The target was a bacterial zinc-binding protein. Its site, as engaged by the starting design, comprised one face of a helix, a strand and neighbouring loops.

Target sequence: MSNCTSTCDSSQTSTLVFSCSGAADVGEVTDQAARELARTGTAKMFCLAGVGGKVSNIMNTIKAADKLIVIDGCPLNCAKKTLQDAGFTEFEHLQLTDLEMTKGTTPATENNIKKVVNVMLDRV

The starting binder, a three-helix miniprotein of 67 residues: QSYEEMITQALDNGDNKRAKKLLVNWNFDIMDRAQDPESGMTAADEAAAFERHGSFGDRVMARIAAQ

Predicted structure:
């Protein structure tokens, strides 16, 4: 591969992370946790809206990835349901209520974001 | 060598795992270039690159599924 850098030569699994990124405080926490996982190189944040829109390159990239991680802020499970509607059933899923994080009580502080990141790290 | 050529070669060699990895890497290479202000990539260039990836990716996935 004459065009590849060290990142192209990585033997690491390709892991994509999706967050619901909803309007509530818990939605902000999912968004920031997904971005933190991406910043640390654990996963690549990917586009949930593209799944809902059935955008071809996004769909094919998901089909080709080794692992999917999905973070929902509330019981509506919008990210989970979006992926399931598109035919993707194999993923690690976290709903923040499982961590006793609920709407109106979960500001997007560094501590709350790190708690979610640490839980997802155990599941990658 | 282009991503299409590398992916096709991987598929021809029966290396579906490599073909998939290249398809993922190609998507993120497009995204990285689109975010790089020095790349010169216009919005039209970005749209065309993702369309090309999507069309080719459809064929890659169909070929893998036929095996």
């Amino acid at each position: 591969m004459s065009n590849c850098t060290s990142t192209c030569d990585s033997s690491q699994t390709s892991t994509l992370v999706f967050s619901c990124s909803g309007a509530a405080d818990v939605g902000e926490v999912t968004d920031q946790a997904a971005r933190e996982l991406a910043r640390t190189g654990t996963a690549k944040m990917f586009c949930l809206a593209g799944v809902g829109g059935k955008v071809s390159n996004i769909m094919n990239t998901i089909k080709a990835a080794d692992k999917l991680i999905v973070i929902d802020g509330c019981p509506l499970n919008c990210a989970k349901k979006t992926l399931q509607d598109a035919g993707f059933t194999e993923f690690e899923h976290l709903q923040l209520t499982d961590l006793e994080m609920t709407k109106g009580t979960t500001p997007a502080t560094e501590n709350n974001i790190k708690k979610v990141v640490n839980v997802m790290l155990d599941r990658v | 060598q282009s991503y299409e050529e590398m992916i096709t070669q991987a598929l021809d060699n029966g290396d579906n795992k490599r073909a998939k990895k290249l398809l993922v890497n190609w998507n993120f290479d497009i995204m990285d270039r689109a975010q790089d202000p020095e790349s010169g990539m216009t919005a039209a260039d970005e749209a065309a690159a993702f369309e090309r990836h999507g069309s080719f990716g459809d064929r890659v996935m169909a070929r893998i599924a036929a095996q």

Every judgement of binding here came from a predicted interface, with structures and outcomes alike computed rather than measured.

## Gly54Asn

The predicted verdict on Gly54Asn was an impaired binder. In binder helix 3, the backbone of Gly54 had hydrogen-bonded to target Ser56 and Asn60. Asparagine bonded to target Asn57 and Asn60, but binder His53 lost its packing against Asn57. A side chain here probably disturbed a close fit.

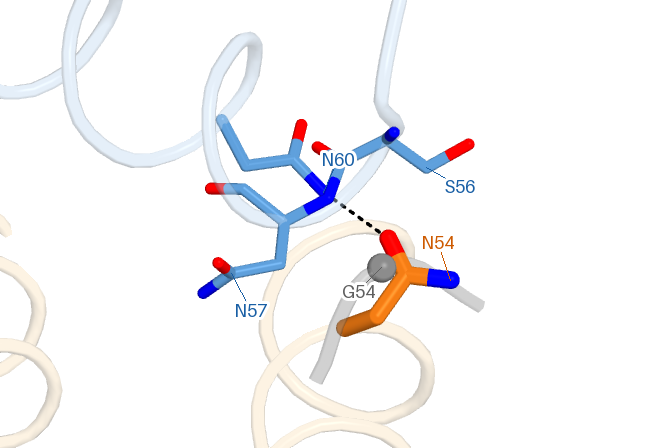
Gly54Asn beside target Ser56, Asn57 and Asn60, with the old side chain gray, the new one orange and target residues blue. Only one of the repeated predictions is pictured each time, with dashes for its possible hydrogen bonds; some don't hold up in repeat predictions, and the text doesn't count them.

## Arg18Leu

When it came to Arg18Leu, predicted binding stayed where it was. Neither side chain made a lasting target contact from this helix 2 position, and arginine was retained.

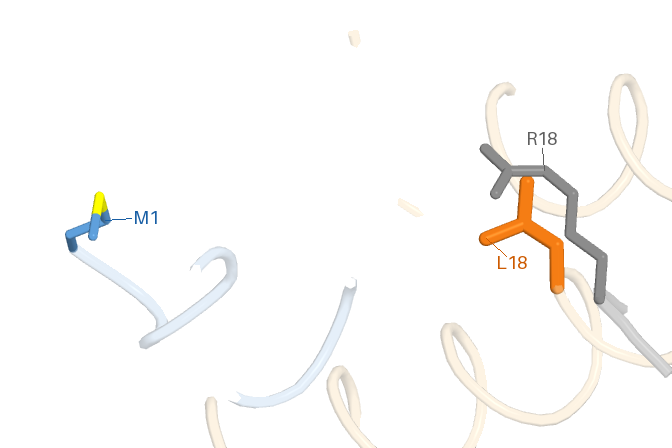
Arg18Leu with target Met1.

## Asn27Met

In silico, the Asn27Met mutant's affinity declined relative to the best design so far. Methionine preserved the packing from helix 2 against target Phe46 and Thr61, but gave up the hydrogen bond to target Asn57. Binder Gly54 also lost its bond to target Asn60. The polar amide appeared to matter.

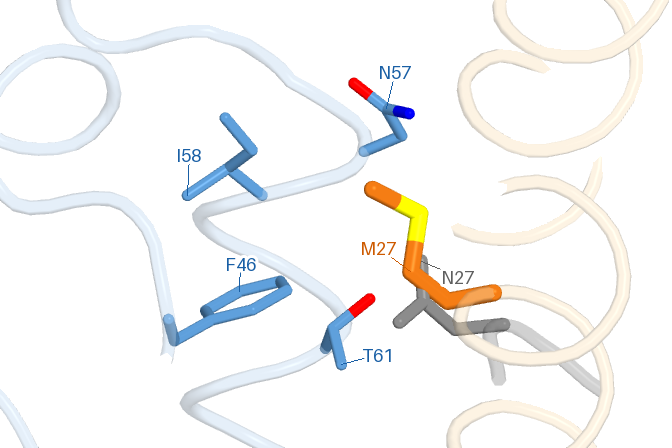
Asn27Met with target Phe46, Asn57, Ile58 and Thr61.

## Leu23Val

Leu23Val was predicted to be an equivalent binder and was not kept. Leucine, in helix 2, had touched target Asn60 and Ala64, while the shorter valine reached only Ala64. New polar contacts, including a salt bridge from binder Arg18 to target Asp9, may have compensated.

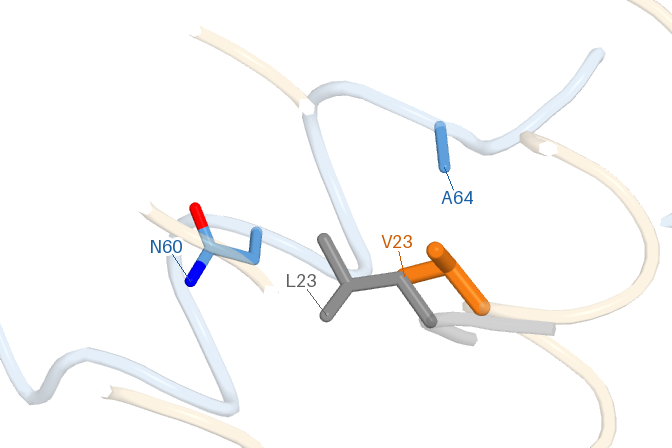
Leu23Val with target Asn60 and Ala64.

## His53Tyr

With His53Tyr, modelled binding got worse. Like histidine, tyrosine lay against target Asn57 from helix 3, and it added a hydrogen bond to target Thr61. Further contacts formed elsewhere, so the contacts did not explain the decline.

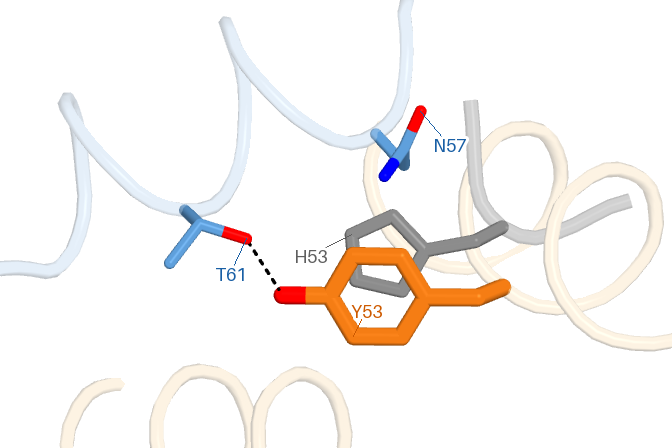
His53Tyr with target Asn57 and Thr61.

## Phe28Lys

The computed affinity of Phe28Lys fell far below that of the best design so far. The helix 2 phenylalanine had nestled against target Leu16, Lys44 and Phe46. Lysine held no stable contact, and binder Asn27 lost touch with target Phe46. A positive charge probably suited this largely hydrophobic patch poorly, especially beside another lysine.

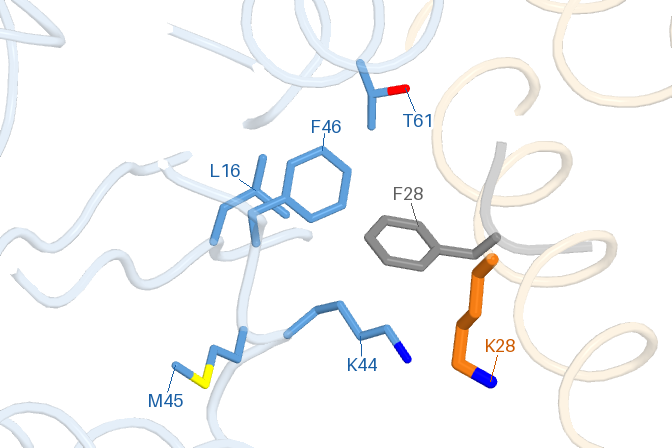
Phe28Lys with target Leu16, Lys44, Met45, Phe46 and Thr61.

## Arg18Val

For Arg18Val, the predicted verdict was an equivalent binder. Like arginine and leucine before it, valine found no steady partner on the target, and it was not adopted.

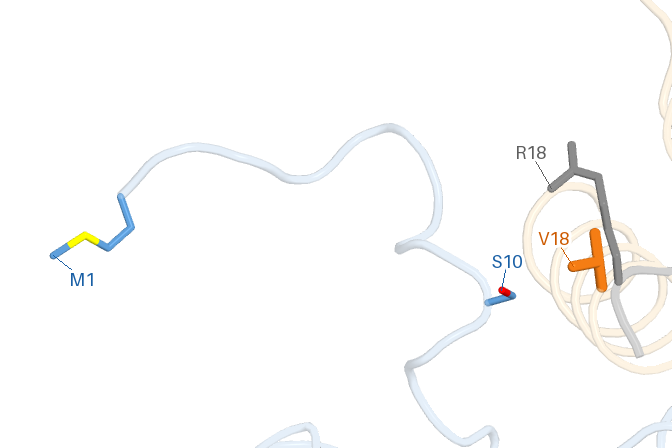
Arg18Val with target Met1 and Ser10.

## Asp58Val

As for Asp58Val, predicted binding weakened. Aspartate in helix 3 had hydrogen-bonded to target Asn60, whereas valine only grazed that residue and target Ser56. Binder Met61 also came away from target Ala64. This polar edge seemed to need a hydrogen-bonding partner.

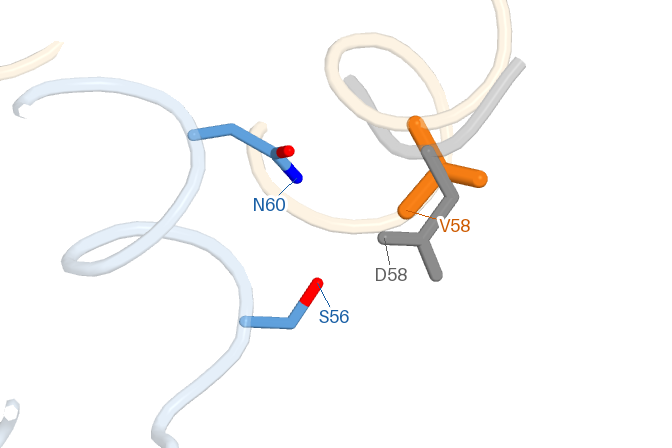
Asp58Val with target Ser56 and Asn60.

## Tyr3Gln

In silico, Tyr3Gln lowered affinity relative to the best design so far. The helix 1 tyrosine had only brushed target Cys8, and glutamine made no persistent contact. So small a change did not readily account for the result.

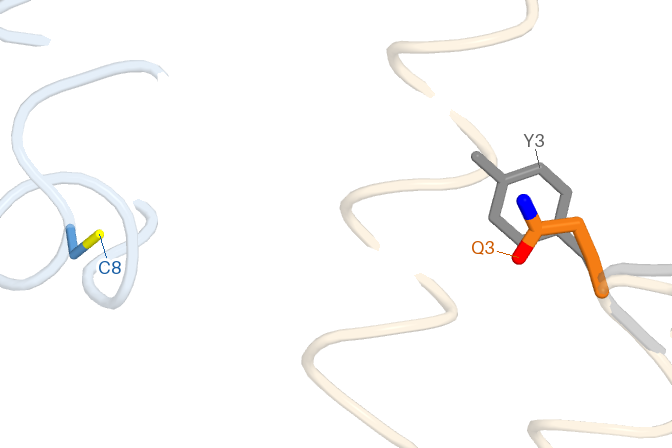
Tyr3Gln with target Cys8.

## Met6Leu

Met6Leu was predicted to be an improved binder and became the best design so far. Methionine in helix 1 had made no steady contact, but leucine settled against target Cys4. Binder Tyr3 gained packing with target Ser2, binder Arg18 a salt bridge to target Asp9, and binder Asn25 a hydrogen bond to the backbone of target Cys8. The less flexible leucine may have helped seat the target's N-terminal tail.

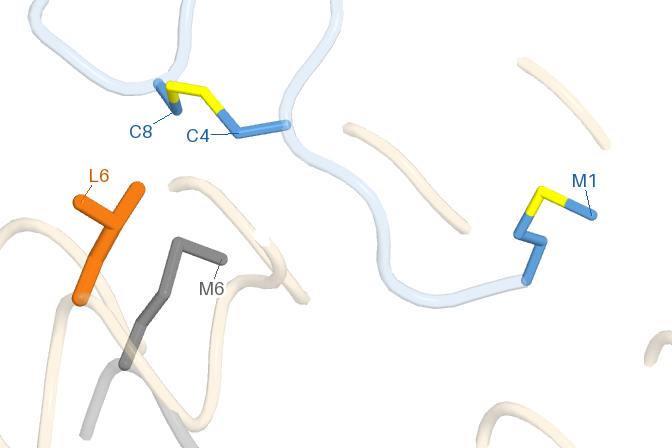
Met6Leu with target Met1, Cys4 and Cys8.

## Gly57Pro

When Gly57Pro was added to the Met6Leu design, modelled binding got worse. Glycine's faint contact with target Asn60 vanished, although binder His53 and Met61 gained contacts there. More distant links broke, including one from binder Arg33 to target Met1. Proline lacks a backbone amide hydrogen and may have distorted helix 3.

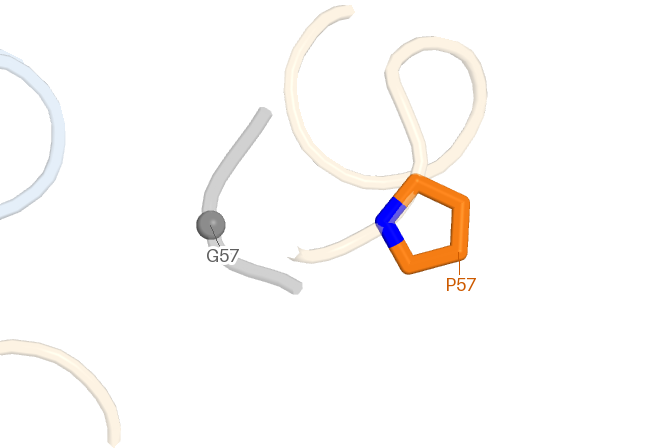
Gly57Pro, with the old binder superimposed on the new pose and no target residue near enough to draw.

## Leu22Gln

The computed affinity of Leu22Gln dropped below that of the best design so far. Leucine in helix 2 had rested against target Cys8. Polar glutamine did not, and binder Gln1 and Tyr3 lost their backbone hydrogen bonds to the target's tail. A nonpolar surface here probably helped hold that tail in place.

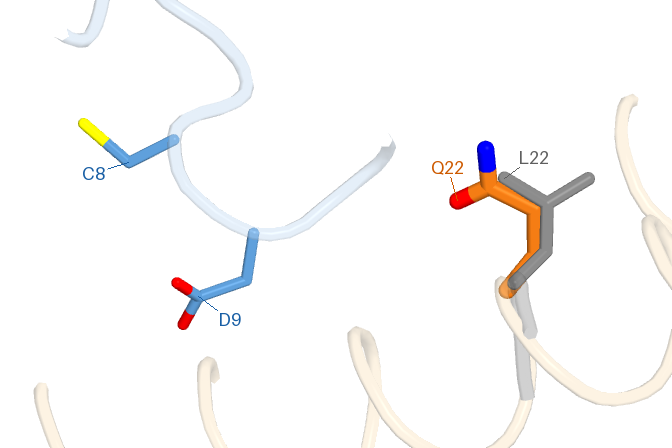
Leu22Gln with target Cys8 and Asp9.

## Ser2Val

The prediction for Ser2Val was an impaired binder. In the binder's opening loop, serine had only skimmed the target's tail. Valine packed against target Cys4, but backbone hydrogen bonds were lost from binder Gln1 to target Cys4 and from binder Tyr3 to target Ser2. The new packing apparently could not replace that pairing.

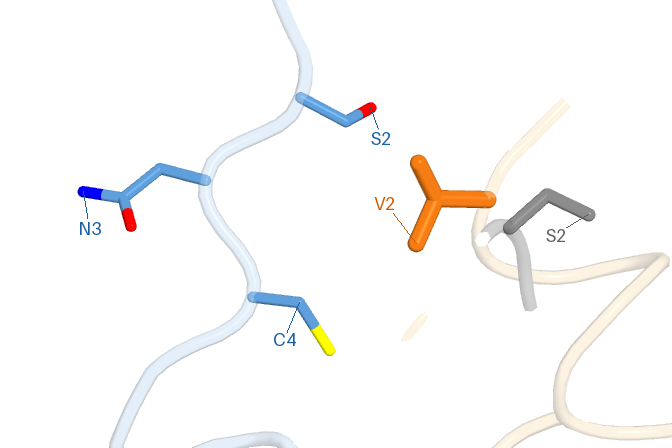
Binder Ser2Val with target Ser2, Asn3 and Cys4.

## Phe28Tyr

With Phe28Tyr, predicted binding became far worse. The ring still met target Leu16, Lys44 and Phe46, while binder Tyr3 and Glu4 lost hydrogen bonds to target Ser2. The local contacts did not explain so large a drop, but together with the lysine mutant it suggested that this patch tolerated polar groups badly, even a single hydroxyl.

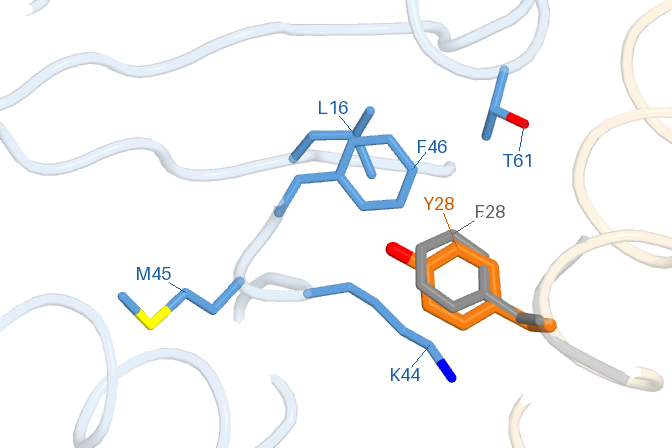
Phe28Tyr with target Leu16, Lys44, Met45, Phe46 and Thr61.

## Leu22Phe

In silico, the Leu22Phe mutant's affinity was on par with the best design so far, and leucine stayed. Phenylalanine maintained the contact with target Cys8 and extended to target Asp9. Set beside glutamine, it suggested that hydrophobic character mattered more here than size.

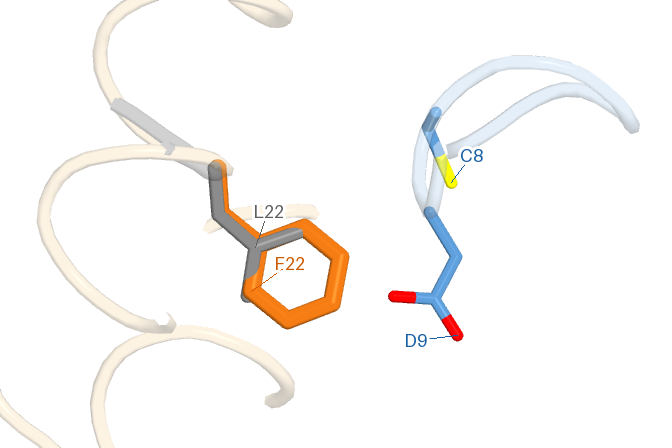
Leu22Phe with target Cys8 and Asp9.

## Val24Ile

Val24Ile was predicted to be a poorer binder. Valine in helix 2 had sat against target Thr61 and Ala64, and isoleucine also reached target Ala65. Binder Lys21 lost a salt bridge to target Asp66, but these contacts alone did not settle the cause.

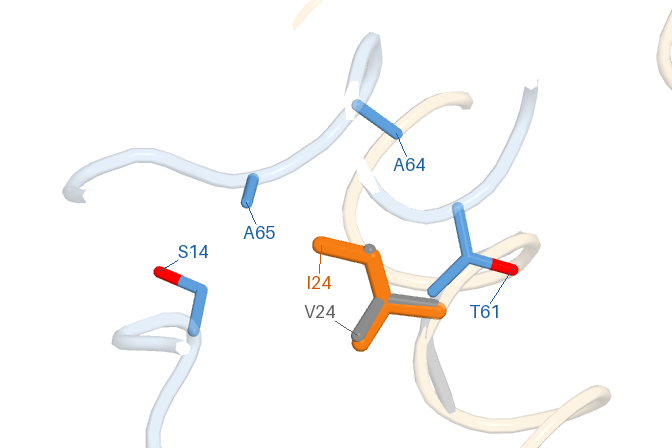
Val24Ile with target Ser14, Thr61, Ala64 and Ala65.

## Val24Leu

When it came to Val24Leu, predicted binding got better, and the mutation was kept. Leucine preserved valine's contacts and added target Ser14 and Ala65. Binder Lys21 gained a hydrogen bond to target Ser14, and binder Leu6 reached target Cys8. The salt bridge to target Asp66 disappeared here too, so its loss was unlikely to explain the isoleucine result. Shape seemed more important: leucine branches farther from the backbone than valine or isoleucine, which may have allowed a better fit.

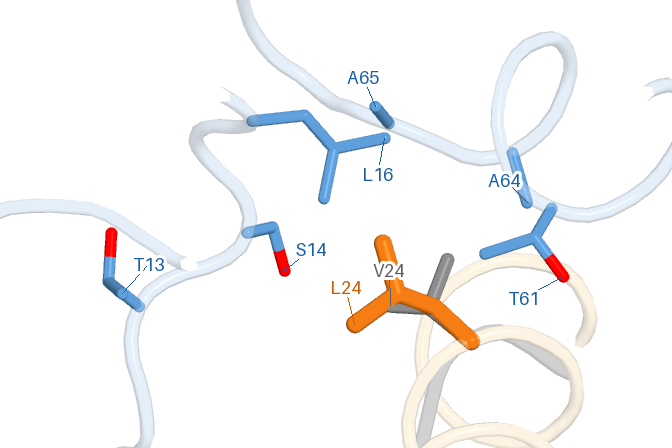
Val24Leu with target Thr13, Ser14, Leu16, Thr61, Ala64 and Ala65.

## What the target wanted

The best design overall carried Met6Leu+Val24Leu. It had a confidently modelled interface and was predicted to bind better than the starting design.

Final sequence: QSYEELITQALDNGDNKRAKKLLLNWNFDIMDRAQDPESGMTAADEAAAFERHGSFGDRVMARIAAQ

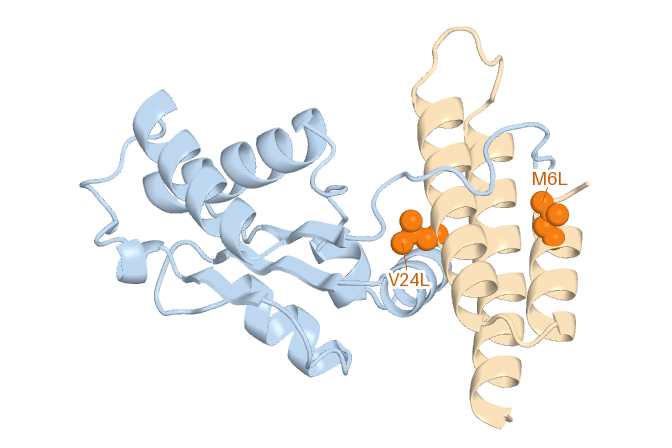
The final complex, with the target pale blue, the binder pale orange and side chains that differ from the start as orange spheres.

The predictions favored a hydrophobic centre on binder helix 2, with Phe28 against target Leu16, Lys44 and Phe46, and Leu24 spanning target Ser14, Thr61, Ala64 and Ala65. Along the polar part of the target's helix, they favored binder Asn27 and Asp58 as hydrogen-bonding partners, histidine at 53 and glycine at 54. The target's tail was best served by binder Leu6, Tyr3 and a nonpolar residue at 22, with serine at binder position 2 allowing backbone pairing. Binder positions 18 and 23 tolerated the replacements tried, though only in the starting design.

Above all, the predictions argued against a charge or hydroxyl at binder position 28. They also disfavored isoleucine at 24, proline at 57, and trading the hydrogen bonds at 27 and 58 for hydrophobic side chains.